The target was a response regulator from Olleya, or possibly a single domain of one. Its binding site was a largely hydrophobic helical surface, bordered by loops and dotted with charged side chains. The binder was a 77-residue miniprotein that laid two helices across this surface. Nothing was made or tested in the laboratory: all structures and binding effects here are predictions.

Target sequence: MNNTINLVCIIDDDLIYTFAVKKLMKMNAFSEQFLIFKNGKEALDGLTNLHKNKSTFPDLILLDINMPIMDGWQFLDACKNIGLDISSPLYMTSSSIDEKDKKKSKTYDMITEYVEKPLTLDSLNKLVNQKN

Starting binder sequence: GLTPEEIREMFERAEKTVPFVHREYKELVERRMKEKGLTSESALEKQRKKMARYYRKILRELSRELREEILEEARAQ

Backbone model:
Amino acid sequence: MNNTINLVCIIDDDLIYTFAVKKLMKMNAFSEQFLIFKNGKEALDGLTNLHKNKSTFPDLILLDINMPIMDGWQFLDACKNIGLDISSPLYMTSSSIDEKDKKKSKTYDMITEYVEKPLTLDSLNKLVNQKN
Amino acid sequence: GLTPEEIREMFERAEKTVPFVHREYKELVERRMKEKGLTSESALEKQRKKMARYYRKILRELSRELREEILEEARAQ
């Protein structure tokens, strides 16, 4: 039995990476539904709207650190400031391991884990199985 | 908007990403074959040969889909 996720949110300005993640998750039947935001500001607005309207909220969030307009850290700070409570598992992703960012991520209660890109089927399987 | 340089960089990255996703897919299929009891190396090799045409089709589809998304992003500007 594979665990499945109803809605996956990917907050990342990299179209090539988000394509890869969507395909890998679909191939292993982890999820068929995705919500994509290209920066922290779009994500903040979109997720706030879903919460306000009592719409289906993402069950898993993949948040990139480096994005234009509002980066991953600024997004998390903004969520806290406006009272947007994200209880869904949230994984912060980066293209390279940075010990300062890794330590910083541990200071954010909303971050479940800091994960290095590229996400493989095996790494995605770990994320999906941690949250059911 | 996307500059010509940014678009070129996206296509260069796509050339690496499509093979990566394709390889992950092939590994998934092989893992599922092993789960169904196809564990001998000769049986796996026979199955790989049967699937070769299908794997090439998947590779082409991945390439086409990603190229279309890049072009759509470029047009949105």

Each candidate carried mutations in the binder and was compared with the incumbent, the best design up to that point.

The first candidate had methionine in place of Arg13, which formed a salt bridge with the target's Asp14 and touched its Ile16, and aspartate in place of Glu69, which lay against the target's Leu15 and Phe19. Computed binding went down sharply, and the binder could not be placed with confidence. Losing the charge pair or shortening residue 69 could each have been responsible.

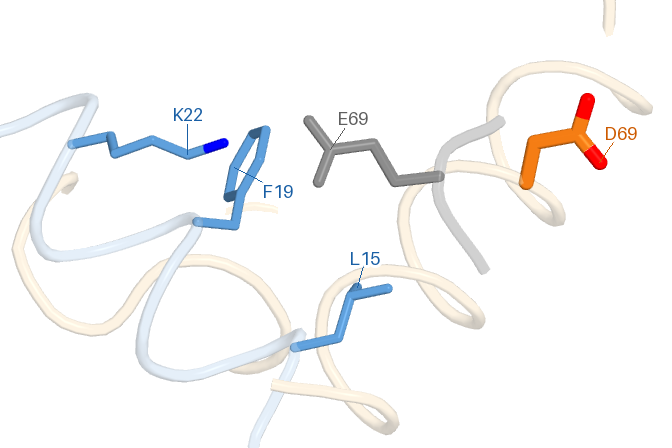
Aspartate in place of Glu69, overlaid on the earlier pose near the target's Leu15, Phe19 and Lys22, with the old side chain gray, the new one orange and target residues blue. Each close-up shows one of several predicted models, with close polar atoms joined by dashes; the text goes by what most predictions agree on, which may be fewer bonds.

Next came arginine in place of Glu9, which had no stable contact, and leucine in place of Ile70, which touched the target's Ile16. A steep fall in computed binding followed, with no reliable pose. Leucine branches differently from isoleucine and may have fitted poorly, though the charge reversal could also have mattered.

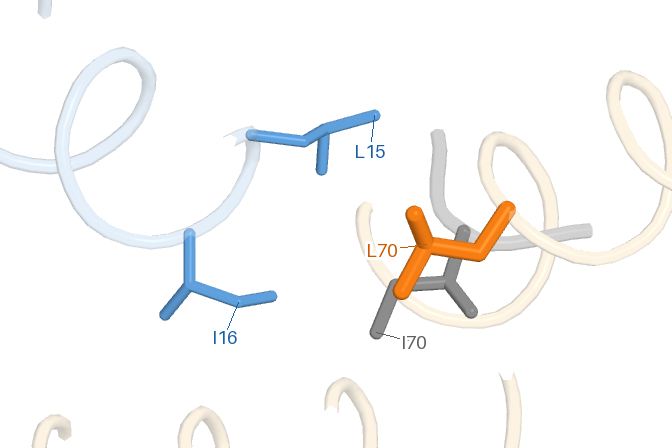
Leucine in place of Ile70, overlaid on the earlier pose beside the target's Leu15 and Ile16.

Glu24 rested on the target's Leu24, Thr120 and Leu121 and hydrogen-bonded to the Leu121 backbone, while Glu73 touched the target's Leu15 and paired with its Lys38. With asparagine in place of Glu24 and aspartate in place of Glu73, computed binding went far down and the pose became uncertain. The shorter side chains may have failed to reach their polar partners.

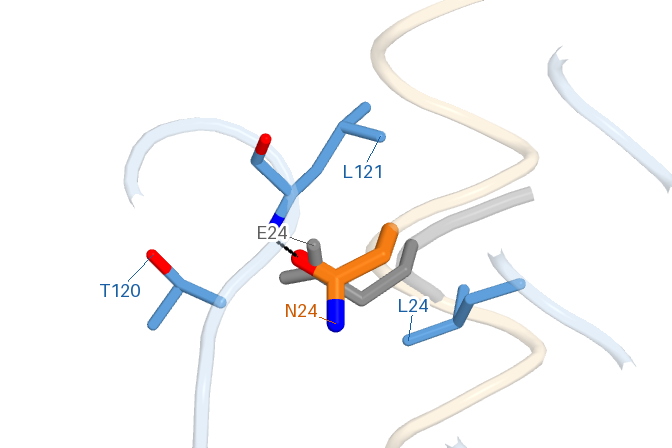
Asparagine in place of Glu24, with the target's Leu24, Thr120 and Leu121.

Another candidate put leucine in place of Phe20, whose ring met the target's Leu24, Pro118 and Thr120, and alanine in place of Glu69, the neighbor of the target's Leu15 and Phe19. Computed binding dropped heavily, leaving no dependable pose. Both mutations shrank a side chain, probably exposing nonpolar surface.

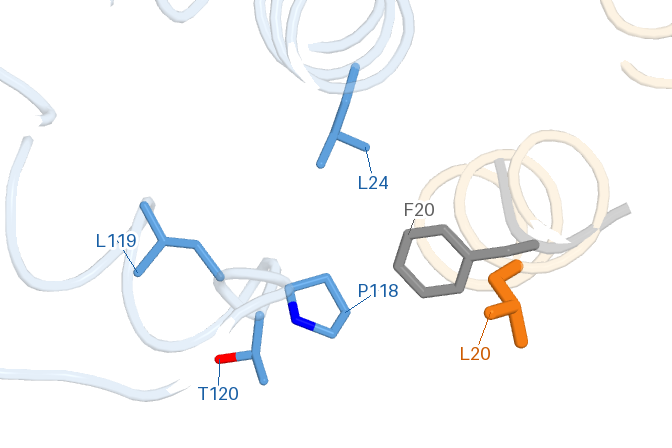
Leucine in place of Phe20, with the target's Leu24, Pro118, Leu119 and Thr120.

Histidine was then tried in place of both Leu62, which contacted the target's Phe19, Lys23 and Met27, and Glu69, beside its Leu15 and Phe19. Computed binding went down greatly, and no convincing arrangement emerged. Rigid, polar rings may have suited these greasy surfaces less than flexible carbon chains did.

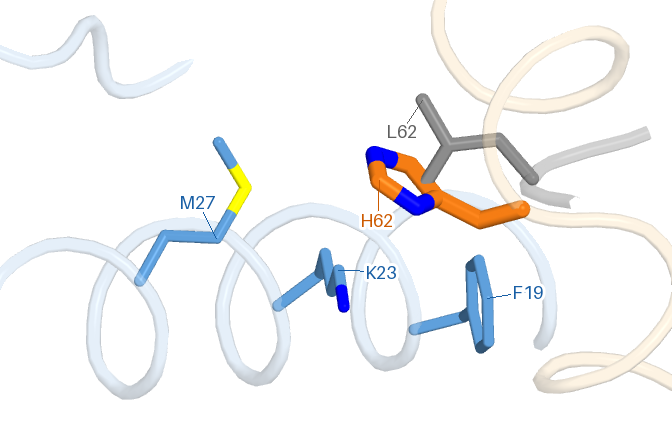
Histidine in place of Leu62, with the target's Phe19, Lys23 and Met27.

Serine in place of Thr17, which touched the target's Ile16, was combined with aspartate in place of Glu65, which lay on its Phe19 and formed a salt bridge with its Lys23. The pair sent computed binding far down, without a trustworthy pose. Each mutation removed just one carbon, suggesting that close packing or reach mattered at one site or both.

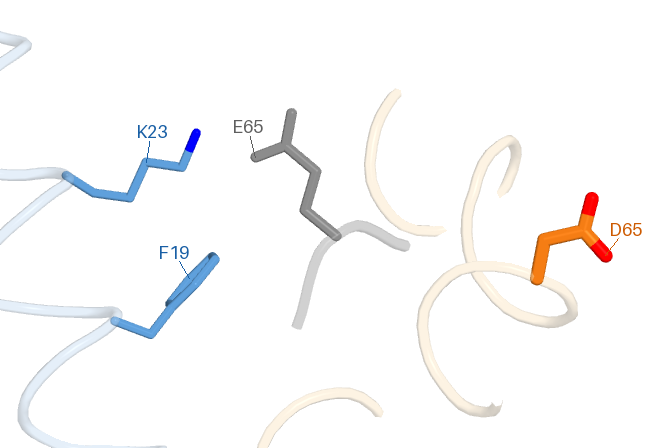
Aspartate in place of Glu65, overlaid on the earlier pose near the target's Phe19 and Lys23.

One candidate carried isoleucine in place of both Val21, which sat against the target's Ala20 and Met27, and Glu24, the partner of its Leu121 backbone. Computed binding fell steeply and the binder's position was unresolved. An isoleucine side chain cannot hydrogen-bond, a plausible cost at 24, but the effect at 21 could not be separated.

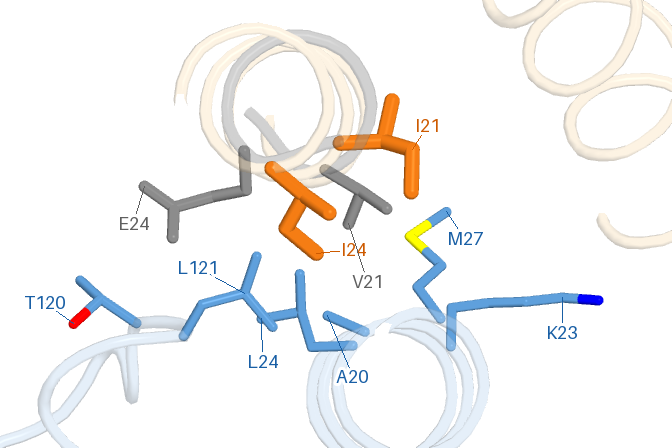
Isoleucine in place of Val21 and Glu24, overlaid on the earlier pose by the target's Ala20, Lys23, Leu24, Met27, Thr120 and Leu121.

Tyrosine in place of Arg13, the partner of the target's Asp14, came with arginine in place of Glu69, which covered its Leu15 and Phe19. Again computed binding went far down, with no credible pose. Tyrosine could not supply the salt bridge, and the new arginine may have been repelled by the target's nearby Lys22.

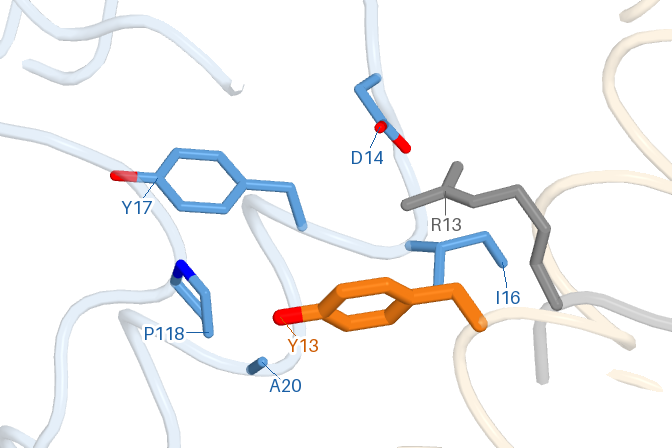
Tyrosine in place of Arg13, overlaid on the earlier pose near the target's Asp14, Ile16, Tyr17, Ala20 and Pro118.

Further along the first helix, Tyr25 leaned on the target's Met27 and Arg32 hydrogen-bonded to its Asn28. Valine in place of Tyr25 and glutamine in place of Arg32 brought a large drop in computed binding and left the pose in doubt. Both replacements were probably too short to reproduce the original interactions.

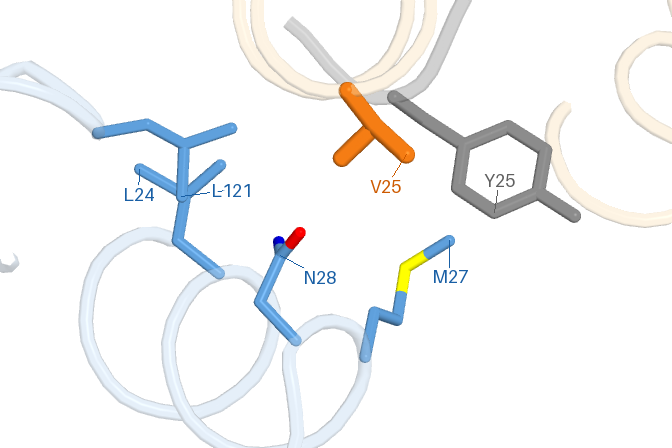
Valine in place of Tyr25, with the target's Leu24, Met27, Asn28 and Leu121.

Methionine went in place of both Glu65, which contacted the target's Phe19 and Lys23, and Leu66, which contacted its Ile16 and Phe19. Computed binding went down markedly, and no pose could be trusted. Added hydrophobicity apparently did not make up for the lost salt bridge or the altered shape.

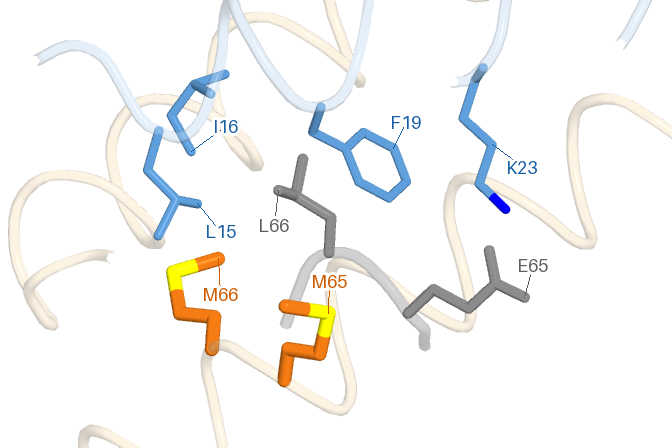
Methionine in place of Glu65 and Leu66, overlaid on the earlier pose by the target's Leu15, Ile16, Phe19 and Lys23.

Lysine in place of Arg13, which met the target's Asp14 and Ile16, was paired with alanine in place of Val21, next to its Ala20 and Met27. The result was a large decline in computed binding and an unsettled pose. Lysine kept the charge but lacked arginine's hydrogen-bonding geometry, while alanine may have left a cavity.

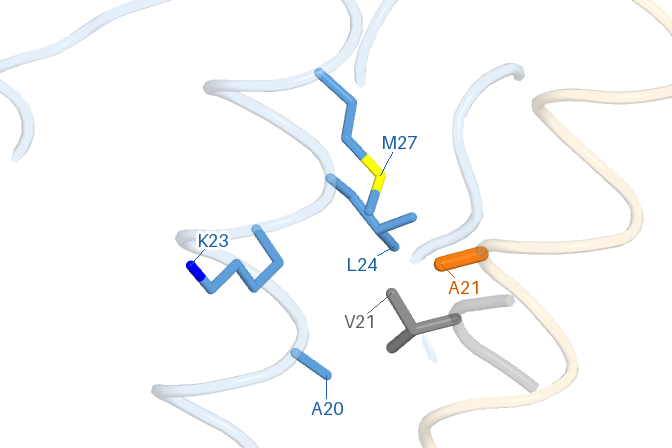
Alanine in place of Val21, overlaid on the earlier pose near the target's Ala20, Lys23, Leu24 and Met27.

The following candidate had alanine in place of Glu12 and arginine in place of Tyr54, two residues without lasting target contacts. Computed binding went up, and this design became the incumbent, carrying both mutations forward. Neither new residue engaged the target, so contacts did not explain the gain. Both favor helices and might have steadied the binder's fold.

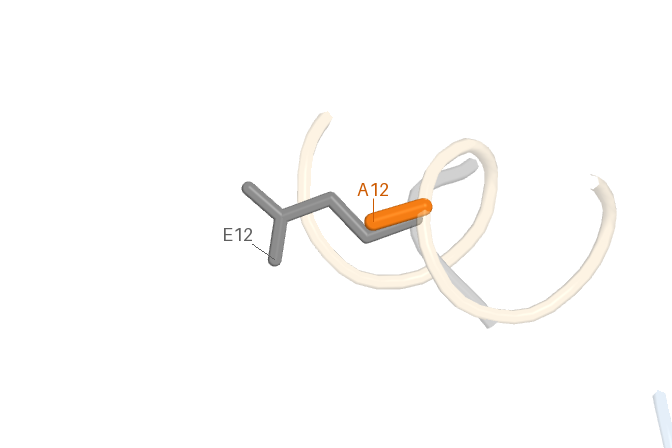
Alanine in place of Glu12, with no target residue close enough to be drawn.

On that background came alanine in place of Leu66, which touched the target's Ile16 and Phe19, and leucine in place of Ile70, also against Ile16. Down went computed binding, by a wide margin and with no clear pose. Together the mutations probably loosened the packing around the target's Ile16.

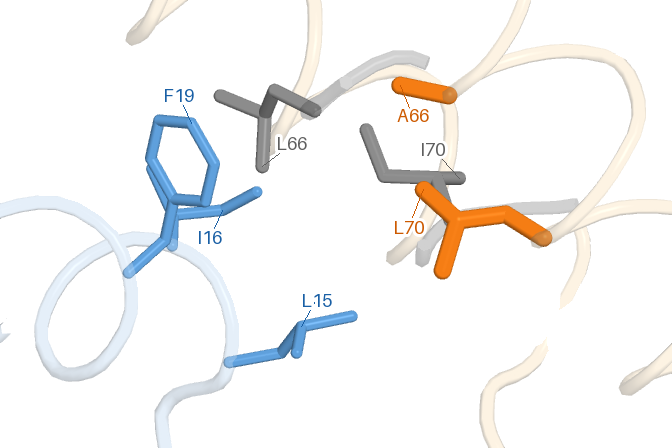
Alanine in place of Leu66 and leucine in place of Ile70, overlaid on the earlier pose by the target's Leu15, Ile16 and Phe19.

Methionine in place of Ala14, which only grazed the target's Ile16, accompanied glutamate in place of Val21, beside its Ala20 and Met27. Computed binding plunged, and the binder had no well-defined position. Burying a carboxylate against nonpolar residues was a likely penalty, and methionine may have crowded the interface.

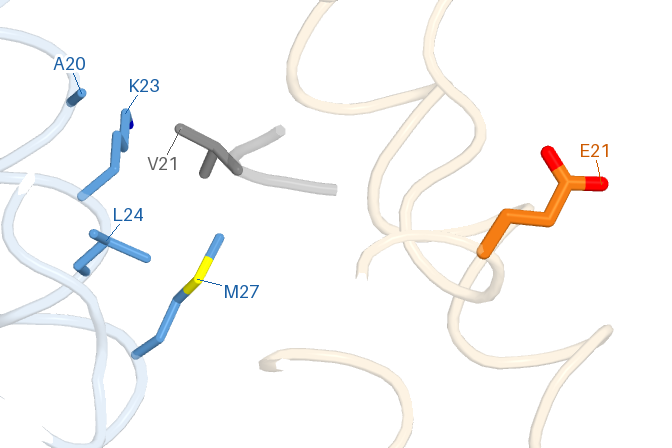
Glutamate in place of Val21, overlaid on the earlier pose near the target's Ala20, Lys23, Leu24 and Met27.

Leucine in place of Val21, the neighbor of the target's Ala20 and Met27, was tried with asparagine in place of Met51, which made no stable contact. Computed binding rose, and both mutations passed into a new incumbent. Leu21 kept valine's contacts and also reached the target's Phe19, Lys23 and Leu24, although the binder's Phe20 lost touch with the target's Pro118. Asn51 did not engage the target. Leucine's longer reach plausibly filled the hydrophobic patch better, but it was never tested alone.

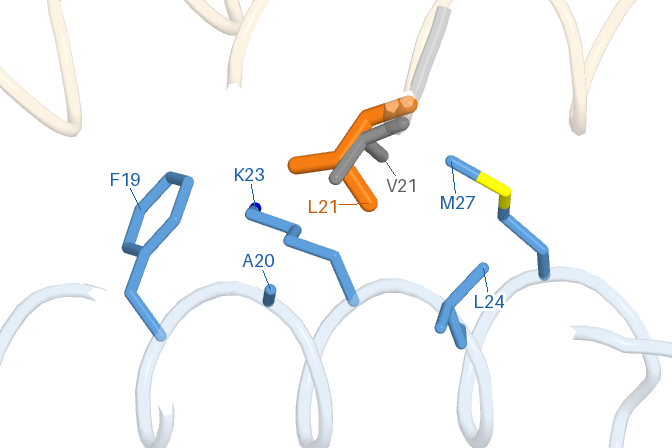
Leucine in place of Val21, with the target's Phe19, Ala20, Lys23, Leu24 and Met27.

Then came tryptophan in place of Arg32, which hydrogen-bonded to the target's Asn28, and valine in place of Leu62, which now touched only its Lys23. Computed binding went down. Trp32 found no lasting partner, and Val62 contacted the target's Phe19 instead of Lys23. The missing hydrogen bond or valine's shorter reach could account for the decline.

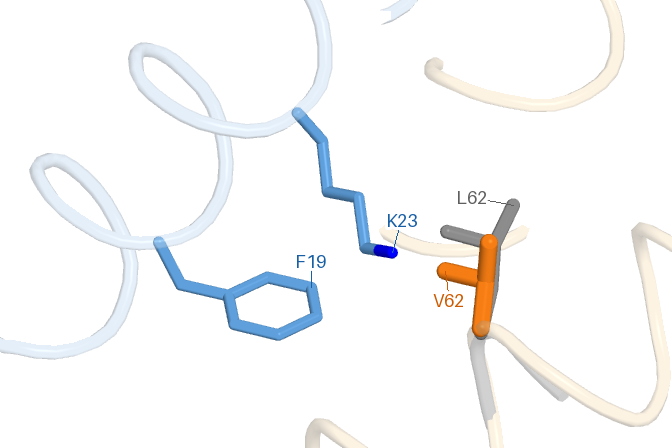
Valine in place of Leu62, with the target's Phe19 and Lys23.

Arginine in place of Glu24, which bonded to the target's Leu121 backbone, was joined by asparagine in place of Glu65, which paired with its Lys23. A severe drop in computed binding left no reliable pose. Removing both carboxylates probably broke two polar anchors at once.

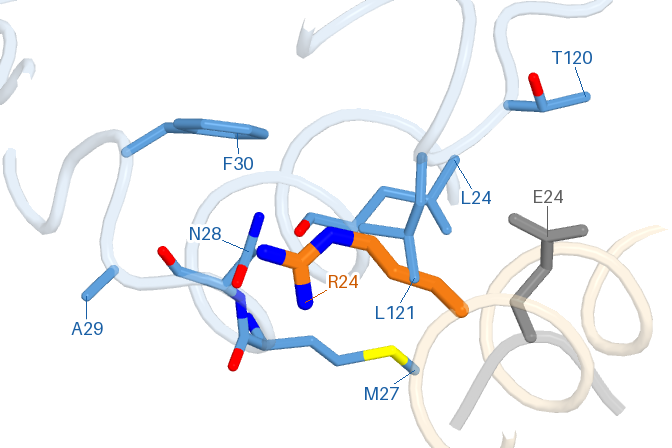
Arginine in place of Glu24, overlaid on the earlier pose near the target's Leu24, Met27, Asn28, Ala29, Phe30, Thr120 and Leu121.

A further candidate had glutamate in place of Tyr25, on the target's Met27, and methionine in place of Arg32, bonded to its Asn28. Computed binding went far down. Glu25 still touched the target's Met27, but Met32 held no stable contact. A charged group was presumably a poorer cover for methionine than an aromatic ring, and the hydrogen bond was gone too.

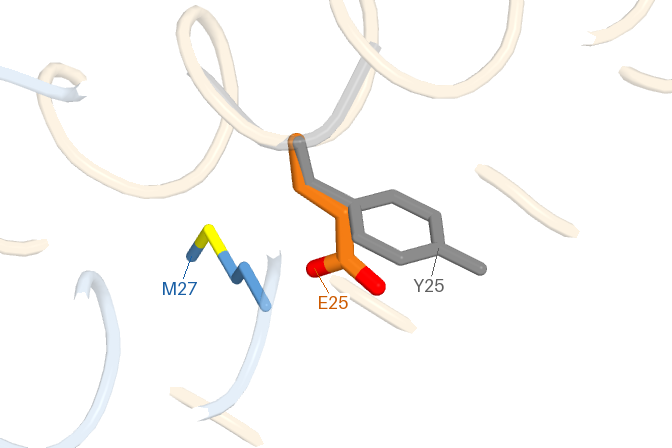
Glutamate in place of Tyr25, with the target's Met27.

Isoleucine was put in place of both Glu24, which met the target's Leu24, Thr120 and Leu121, and Glu69, on its Leu15 and Phe19. Computed binding fell. Ile69 preserved the old contacts, whereas Ile24 touched only the target's Leu24 and lost the backbone hydrogen bond. The binder's Phe20, Leu21 and Leu28 also parted from the target's Thr120, Met27 and Leu121, respectively, suggesting that Glu24 had helped seat the first helix.

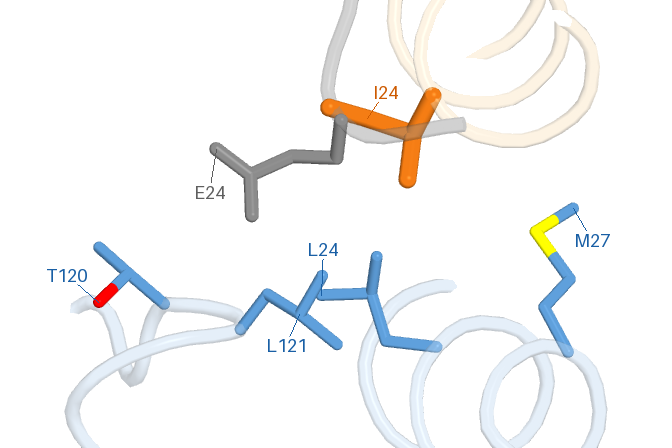
Isoleucine in place of Glu24, with the target's Leu24, Met27, Thr120 and Leu121.

The best design overall was therefore the incumbent carrying Ala12, Leu21, Asn51 and Arg54. Its computed binding was far above that of the start, and its interface was confidently predicted.

Final binder sequence: GLTPEEIREMFARAEKTVPFLHREYKELVERRMKEKGLTSESALEKQRKKNARRYRKILRELSRELREEILEEARAQ

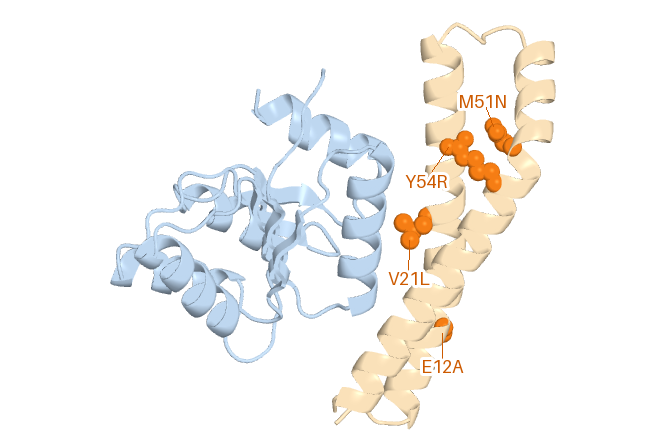
The whole final complex, with the target pale blue, the binder pale orange and the side chains that differ from the start as orange spheres.

Because mutations came in pairs, the preferences at single positions remained inferences. The predictions favored a hydrophobic center, with the binder's Leu21 spanning the target's Phe19, Ala20, Lys23, Leu24 and Met27, flanked by aromatic rings at binder positions 20 and 25. On the second helix they favored retaining Leu62, Leu66 and Ile70 over the target's Lys23, Phe19 and Ile16, and a side chain at 69 able to cover its Leu15 and Phe19.

Around that center, the favored designs kept long polar side chains: the binder's Arg13 for the target's Asp14, Glu24 for the Leu121 backbone, Arg32 for Asn28, Glu65 for Lys23 and Glu73 for Lys38. The binder's Arg31, paired with the target's Asp122, was never varied. The predictions argued against shortening these anchors, trading them for hydrophobic residues, shrinking the nonpolar contacts, or placing a negative charge against the target's Met27.